Designing a nanobody against a Collinsella DUF961 protein

The target is a DUF961 domain-containing protein from Collinsella, possibly just one domain of it, and the binder is a nanobody (VHH). All structures and outcomes here come from a computer model, so they are forecasts of binding and not measurements.

Target sequence: MAYKLDLNGHRFFLAGNSIAYEYDRATNQRTDKIEGVRFDVVDLQNGYEHLNVLVAGAPTLLFDPDNDEIPTGTEVVFTNLNARPYVGRNGRIAVTASADACRLANQQRGKE

Starting nanobody: EVQLVESGGGLVQAGGSLRLSCVASGIEFISFYLAWYRQPPGNERDWVATIGPRSTFYADSVKGRFTVSRDNAKNTLYLQMNSLEPEDTATYYCWDNAYAIWGQGTLVTVSS

Predicted starting complex, target first:
């Protein structure tokens, strides 16, 4: 029986984003078929641990990973975030995560 | 207030061309990744194209026929559609990823 992590109420700062490409398992090579965007986020309620979240579909990044610097404290919000633990290649517990969407949280911060 | 306004839709014969525009207002053009989507009658919204500051991405169904471009001085996103087919009939929407907002849409009808 697989367990889901309860991340309700967690806040995330964006550390990076990149285009996710599909891999051909038979050849162990990256294809040119786009899987979506991977968001590398810092979980503010889990010791600032990183979480890598796949948003499948369009390759619509928030920042250019090669040329843009992400401002410190850039908060993001996910739609339907799912996270599950698994045993990684090194034998340690890791987390796989996905979401339906990822957006900037600036509309929720109020005026300064 | 941030708004996206699409225009340039209309009725066109198969094999024809059409250029769509999307004008942003209420902010300067600050998002680096913008997209076109389309919704065929009675169907779900499908991704068409994405433009970043230095990259473009296209759905397989439109590659070689559609070109996405932008004019940052005019806060405008464009979609040049060539070799139109009846299957391209849809309401076309622009999307600003950073603000998670849609335009109102512009209808394109391609007759055979």
């Amino acid at each position: 029986m697989a367990y889901k992590l309860d991340l309700n109420g967690h806040r995330f700062f964006l550390a990076g984003n990149s285009i996710a490409y599909e891999y051909d398992r038979a050849t162990n090579q990256r294809t040119d078929k786009i899987e979506g965007v991977r968001f590398d986020v810092v979980d503010l309620q889990n010791g600032y641990e990183h979480l890598n979240v796949l948003v499948a579909g369009a390759p619509t990044l928030l920042f250019d990973p090669d040329n843009d610097e992400i401002p410190t404290g850039t908060e993001v919000v996910f739609t339907n975030l799912n996270a599950r633990p698994y045993v990684g290649r090194n034998g340690r517990i890791a987390v796989t995560a996905s979401a339906d969407a990822c957006r900037l949280a600036n509309q929720q911060r109020g005026k300064e | 207030e941030v708004q996206l306004v699409e225009s340039g839709g209309g009725l066109v014969q198969a094999g024809g061309s059409l250029r769509l525009s999307c004008v942003a207002s209420g902010i300067e053009f600050i998002s680096f990744y913008l997209a076109w989507y389309r919704q065929p009658p009675g169907n779900e919204r499908d991704w068409v194209a994405t433009i970043g500051p230095r990259s473009t991405f296209y759905a397989d169904s439109v590659k070689g026929r559609f070109t996405v471009s932008r004019d940052n001085a005019k806060n405008t996103l464009y979609l040049q559609m060539n070799s139109l087919e009846p299957e391209d009939t849809a309401t076309y929407y622009c999307w600003d990823n950073a603000y998670a907002i849609w335009g109102q849409g512009t209808l394109v009808t391609v007759s055979s």

The site centers on the target's loop from Ala58 to Asp64, along with Asn67, Asp68, Ile19 and Ile34. It also includes the strand from Cys102 to Leu104 and the polar tail from Gln107 to Lys111. Numbering runs sequentially along each chain, with no antibody scheme. Every mutation is in the nanobody, and each variant is compared with the template, meaning the best design so far.

The first variant, p.Phe57Leu, is expected to hurt badly. In CDR2, Phe57 rests on a hydrophobic patch formed by the target's Ile19, Ile34 and Pro59. With leucine the model finds no reliable way to place the binder, which suggests that a smaller, branched side chain cannot stand in for the flat ring. Phe57 stays.

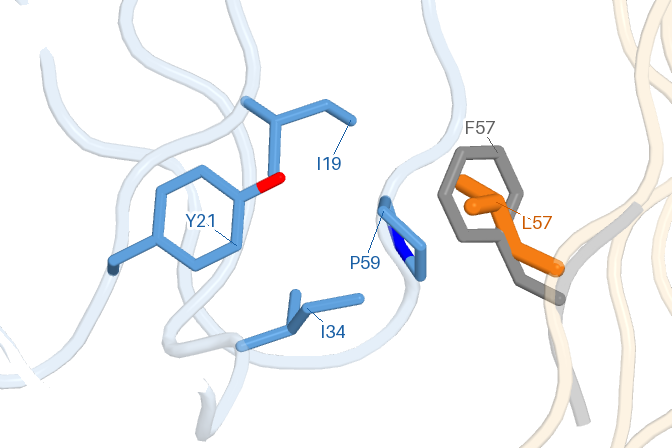
Close-up of p.Phe57Leu with the old side chain in gray, the new one in orange, and target residues Ile19, Tyr21, Ile34 and Pro59 in blue. Throughout, dashed lines are the polar contacts of just the one model drawn; some don't hold up in repeat predictions, and the text doesn't count them.

In CDR1, p.Phe32Met is computed to be favorable. Phe32 only grazes the target's Asp68, whereas methionine settles against both Phe63 and Asp68. Its flexible chain probably reaches a surface that the rigid ring cannot. This variant becomes the template.

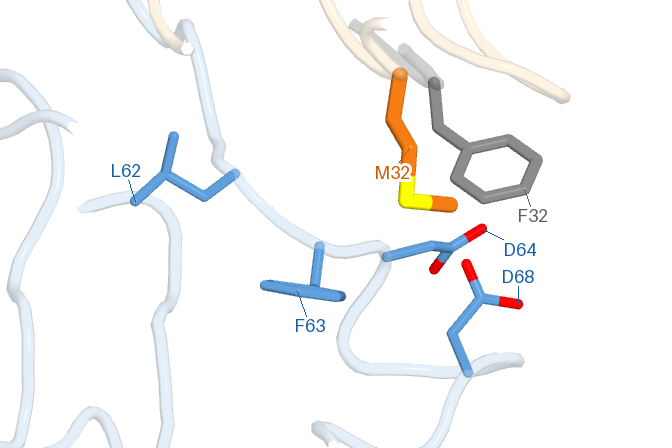
Position 32 in p.Phe32Met, with target residues Leu62, Phe63, Asp64 and Asp68.

For p.Pro53Leu, the computed effect is strongly unfavorable. Pro53 makes only glancing contact with the target's Asp64, yet the leucine variant has no dependable docking. So small a contact does not explain the loss, though proline may help hold CDR2 in shape.

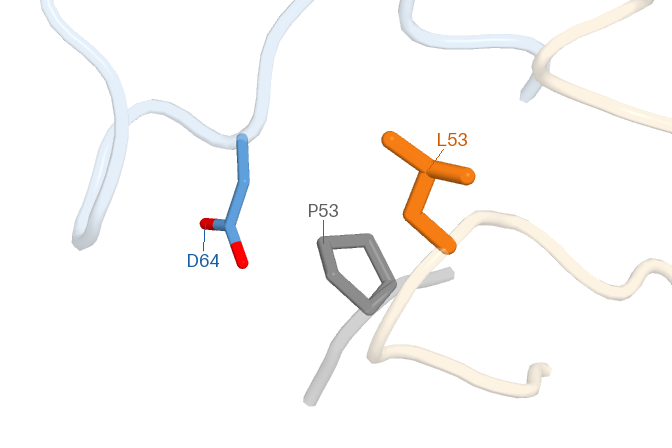
The p.Pro53Leu mutation beside the target's Asp64.

Back at position 57, p.Phe57Met is expected to hurt severely. The ring's packing on the target's Ile19, Ile34 and Pro59 gives way to an uncertain complex. Methionine is nonpolar too, so hydrophobicity alone seems insufficient here.

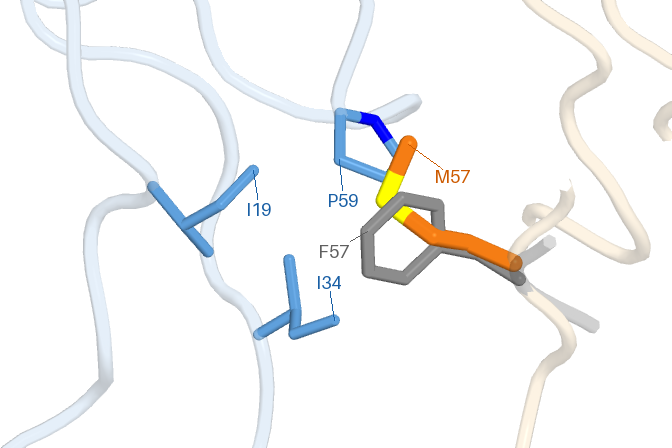
Target residues Ile19, Ile34 and Pro59 around p.Phe57Met.

The variant p.Tyr33Arg is computed to be very unfavorable. In the template, Tyr33 of CDR1 lies along the target's Thr60, Leu61, Phe63 and Asp64. Arginine could in principle pair with Asp64, but no convincing binding mode emerges, perhaps because much of this surface is nonpolar.

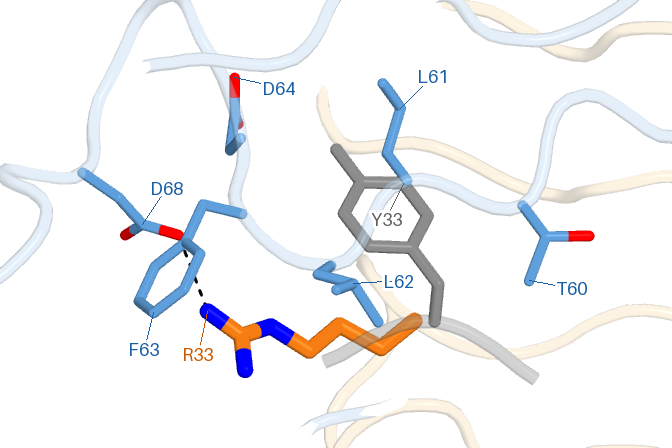
A view of p.Tyr33Arg with the target's Thr60 through Asp64, plus Asp68.

Shortening a CDR2 side chain with p.Arg54Ser is expected to do a lot of harm. Arg54 forms salt bridges to the target's Asp64 and Asp68 and leans on Asn67. Serine has neither the charge nor the reach for this, and the model cannot settle on a complex.

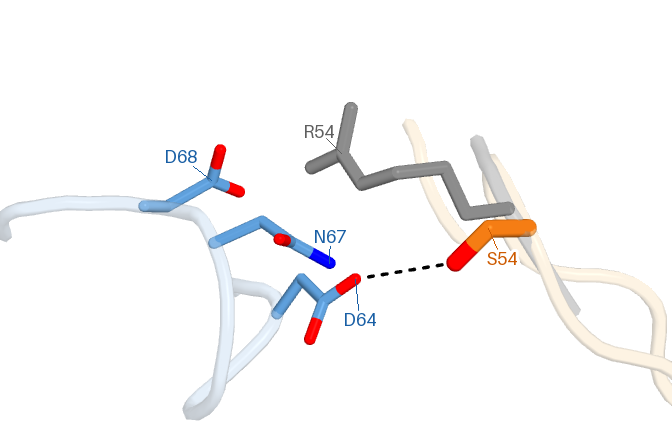
The p.Arg54Ser mutation with target residues Asp64, Asn67 and Asp68.

With p.Tyr33Lys, the computed result is heavily unfavorable. Tyrosine's contacts with the target's Thr60, Leu61, Phe63 and Asp64 are lost along with any trustworthy placement. As with arginine, a flexible cation appears to be a poor substitute for the ring.

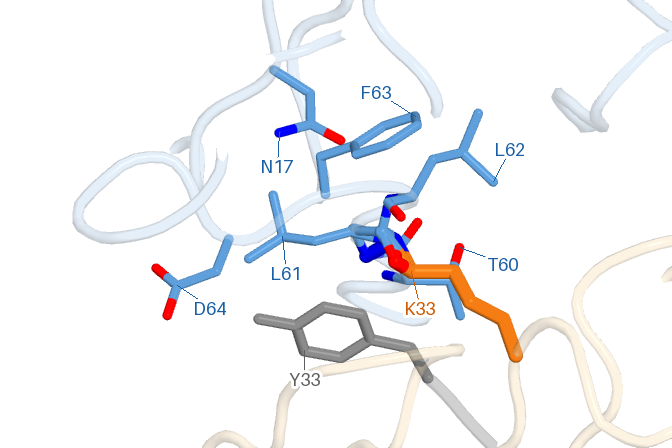
Position 33 in p.Tyr33Lys, with the target's Asn17 and Thr60 through Asp64.

Next, p.Phe57Asp is expected to hurt greatly. It puts a short, charged group where phenylalanine covers the target's Ile19, Ile34 and Pro59, and the docking becomes unreliable. Burying a carboxylate there would likely cost hydration with no partner to compensate. The template still carries only p.Phe32Met.

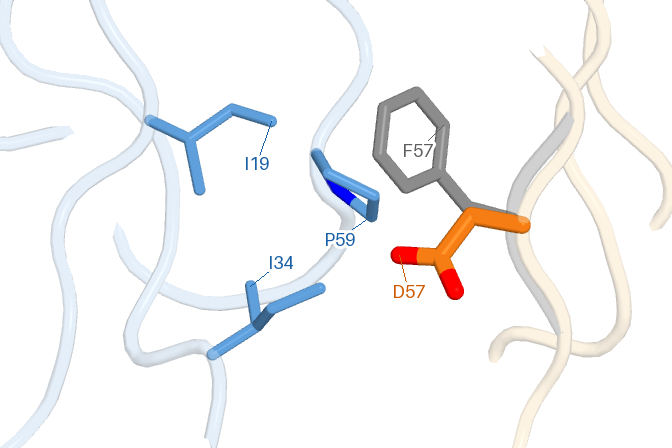
The p.Phe57Asp variant laid onto the template's pose, with target residues Ile19, Ile34 and Pro59.

Removing a hydroxyl through p.Tyr33Phe is expected to help. The ring keeps the target's Leu61, Phe63 and Asp64 and trades Thr60 for Leu62. Nearby, the binder's Thr50 loses its hydrogen bond and packing with Thr60, while the binder's Asn97 shifts its hydrogen bond from the backbone of Thr60 to that of Leu61. A snugger nonpolar fit plausibly outweighs the lost polar contacts. The template now carries p.Phe32Met/p.Tyr33Phe.

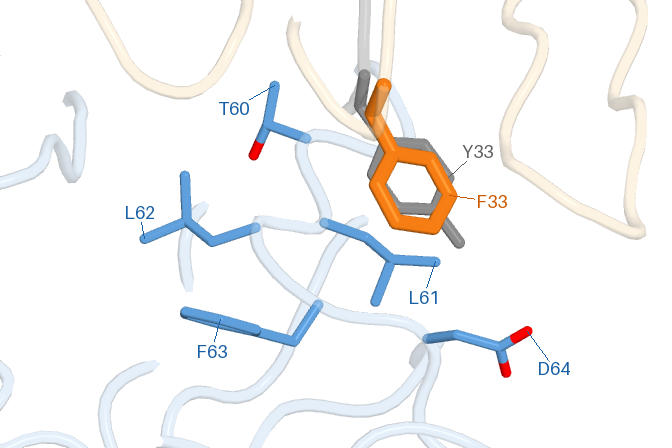
The p.Tyr33Phe mutation against the target's Thr60 through Asp64.

Adding a hydroxyl through p.Phe57Tyr is computed to be about neutral. Both rings contact the target's Ile19, Ile34, Pro59 and, in this template, Leu61. The patch seems to accept either aromatic, and phenylalanine is retained.

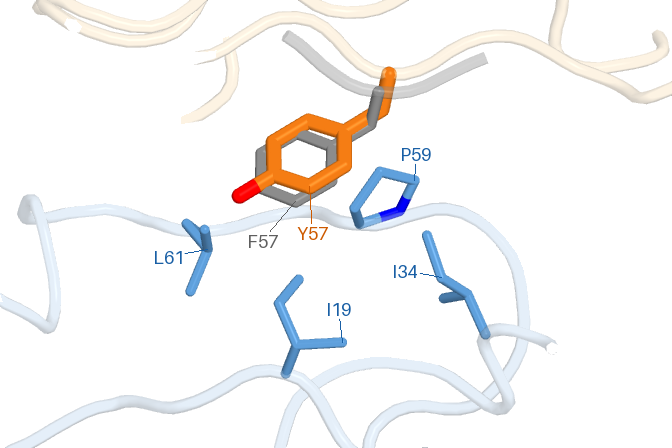
Target residues Ile19, Ile34, Pro59 and Leu61 around p.Phe57Tyr.

In CDR3, p.Asp96Trp is computed to be sharply unfavorable. Neither residue touches the target consistently, but the binder shifts, restoring Thr50's contacts with the target's Thr60 and Asn97's hydrogen bond to the Thr60 backbone. Those regained contacts do not rescue it. The bulky indole may disturb CDR3 from within, so Asp96 is kept.

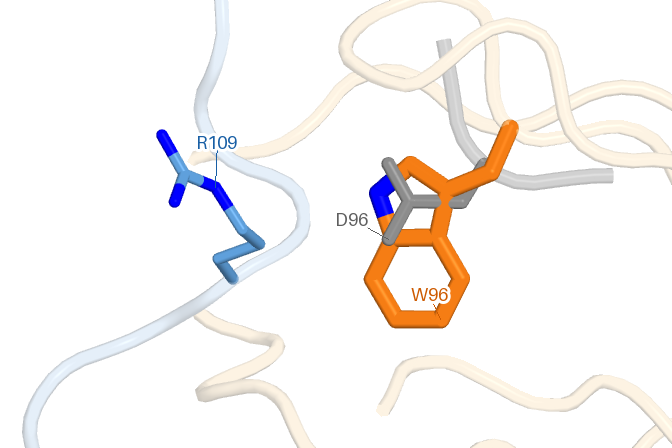
Position 96 in p.Asp96Trp, with the target's Arg109.

Further along CDR3, p.Tyr99Arg is expected to help. Tyr99 lies against the target's Gln107, Gln108 and Arg109, while arginine contacts only Gln107. The contacts do not explain the gain, although a water-friendly side chain may suit this polar tail. The mutation joins the template.

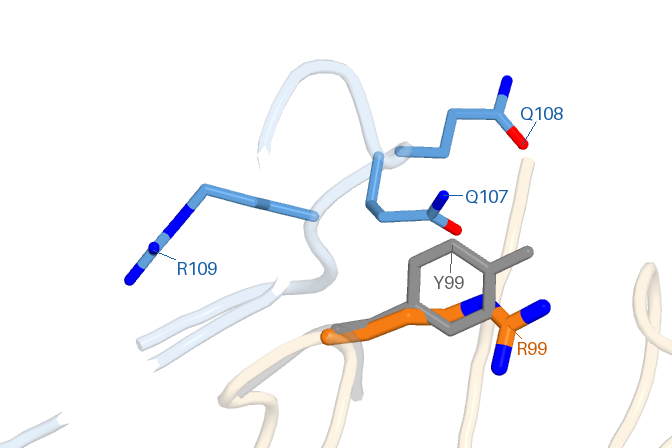
The p.Tyr99Arg mutation near target residues Gln107, Gln108 and Arg109.

Repeated on this template, p.Phe57Tyr is expected to make little difference. Packing on the target's Ile19, Ile34, Pro59 and Leu61 is unchanged, and the hydroxyl picks up no evident partner. Phe57 remains.

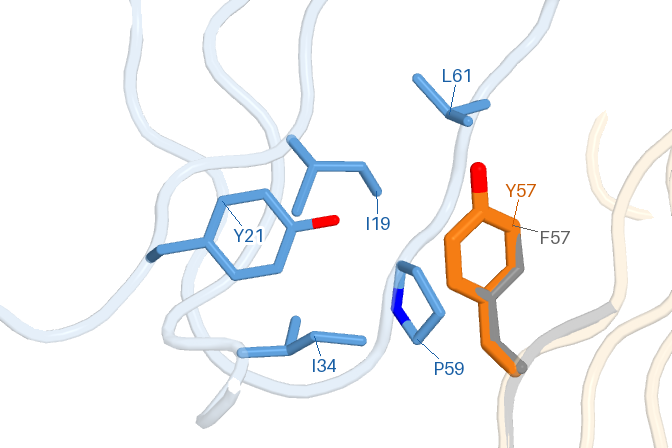
Another view of p.Phe57Tyr, with target residues Ile19, Tyr21, Ile34, Pro59 and Leu61.

The larger side chain of p.Ala98Leu is computed to be unfavorable. Ala98 in CDR3 sits against the target's Leu104, and their backbones share a hydrogen bond. Leucine keeps the side-chain contact but loses that bond, probably because its bulk holds the main chains apart. Alanine stays.

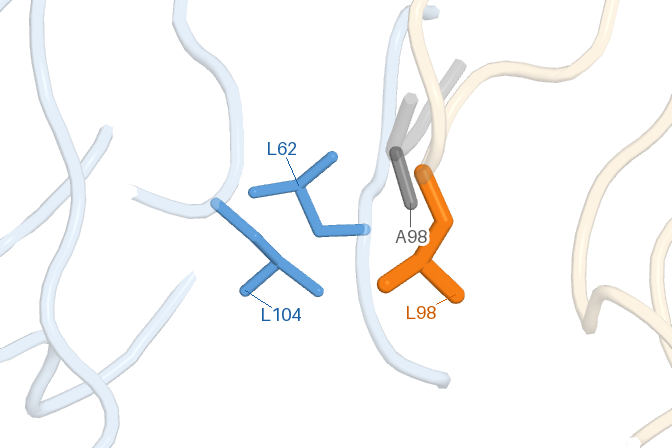
Position 98 in p.Ala98Leu, with the target's Leu62 and Leu104.

Enlarging the ring with p.Phe33Trp leaves predicted binding roughly unchanged. Tryptophan covers the same target residues, Leu61 through Asp64, and adds a hydrogen bond to the Leu62 backbone. There is apparently room for it, but the new bond brings no clear benefit, and the template keeps Phe33.

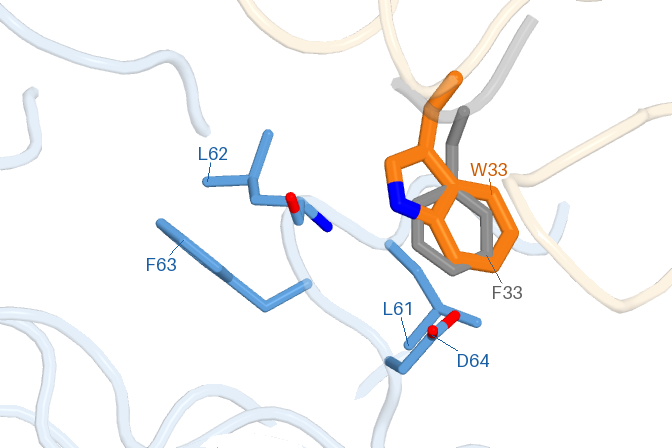
The p.Phe33Trp mutation against target residues Leu61 through Asp64.

At the end of CDR3, p.Ile101Pro is expected to hurt considerably. Ile101 contacts the target's Gly110, whereas proline just brushes Arg109. The binder's Ala98 also loses its backbone bond and packing with the target's Leu104, and the binder's Ala100 comes off Arg103. Proline's restricted backbone likely bends the loop away from that strand.

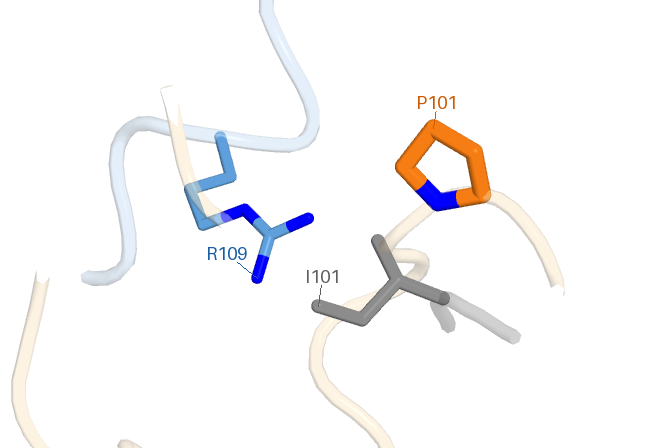
A view of p.Ile101Pro with the template laid onto the variant's pose, showing the target's Arg109.

The variant p.Phe33Asp is computed to be highly unfavorable. The ring's packing along the target's Leu61 through Asp64 disappears, and no credible complex replaces it. Aspartate offers little nonpolar surface and may also be repelled by Asp64.

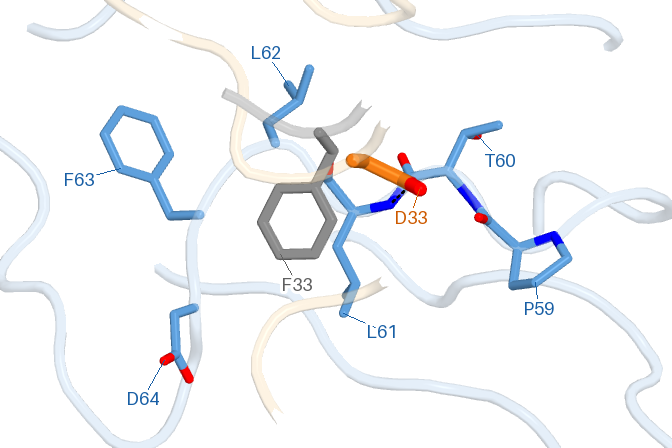
The p.Phe33Asp mutation with target residues Pro59 through Asp64.

The best design overall is p.Phe32Met/p.Tyr33Phe/p.Tyr99Arg. It is predicted to bind far better than the starting nanobody, and its interface is modelled with confidence.

Final nanobody: EVQLVESGGGLVQAGGSLRLSCVASGIEFISMFLAWYRQPPGNERDWVATIGPRSTFYADSVKGRFTVSRDNAKNTLYLQMNSLEPEDTATYYCWDNARAIWGQGTLVTVSS

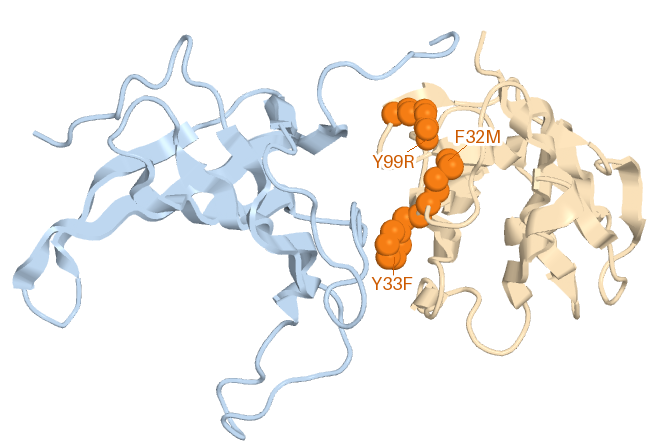
The whole final complex, with the target in pale blue, the binder in pale orange, and the side chains that differ from the start as orange spheres.

For this target, the predictions favor aromatic rings at binder positions 33 and 57. Position 33 covers the target's Leu61 through Asp64, with phenylalanine or tryptophan preferred over tyrosine. Position 57 covers Ile19, Ile34, Pro59 and Leu61, and takes phenylalanine or tyrosine. Alongside them, the binder's framework Trp47 rests on Ala58 and Pro59, and its Asn97 bonds to the Leu61 backbone, though neither was varied.

The predictions also favor a small residue at 98 that lets the backbone pair with the target's Leu104, and a CDR3 shape that keeps Ala100 on the target's Arg103 and Ile101 on its Gly110. Methionine is preferred at 32 and arginine at 99, although Met32 is not among the final model's main contacts. Pro53, Arg54 and Asp96 are best left alone on this evidence, even though Arg54 ends up touching only the target's Asn67, without its earlier salt bridges. The choices to avoid are charged residues at 33, nonaromatic residues at 57, added bulk at 96 or 98, and proline at 101.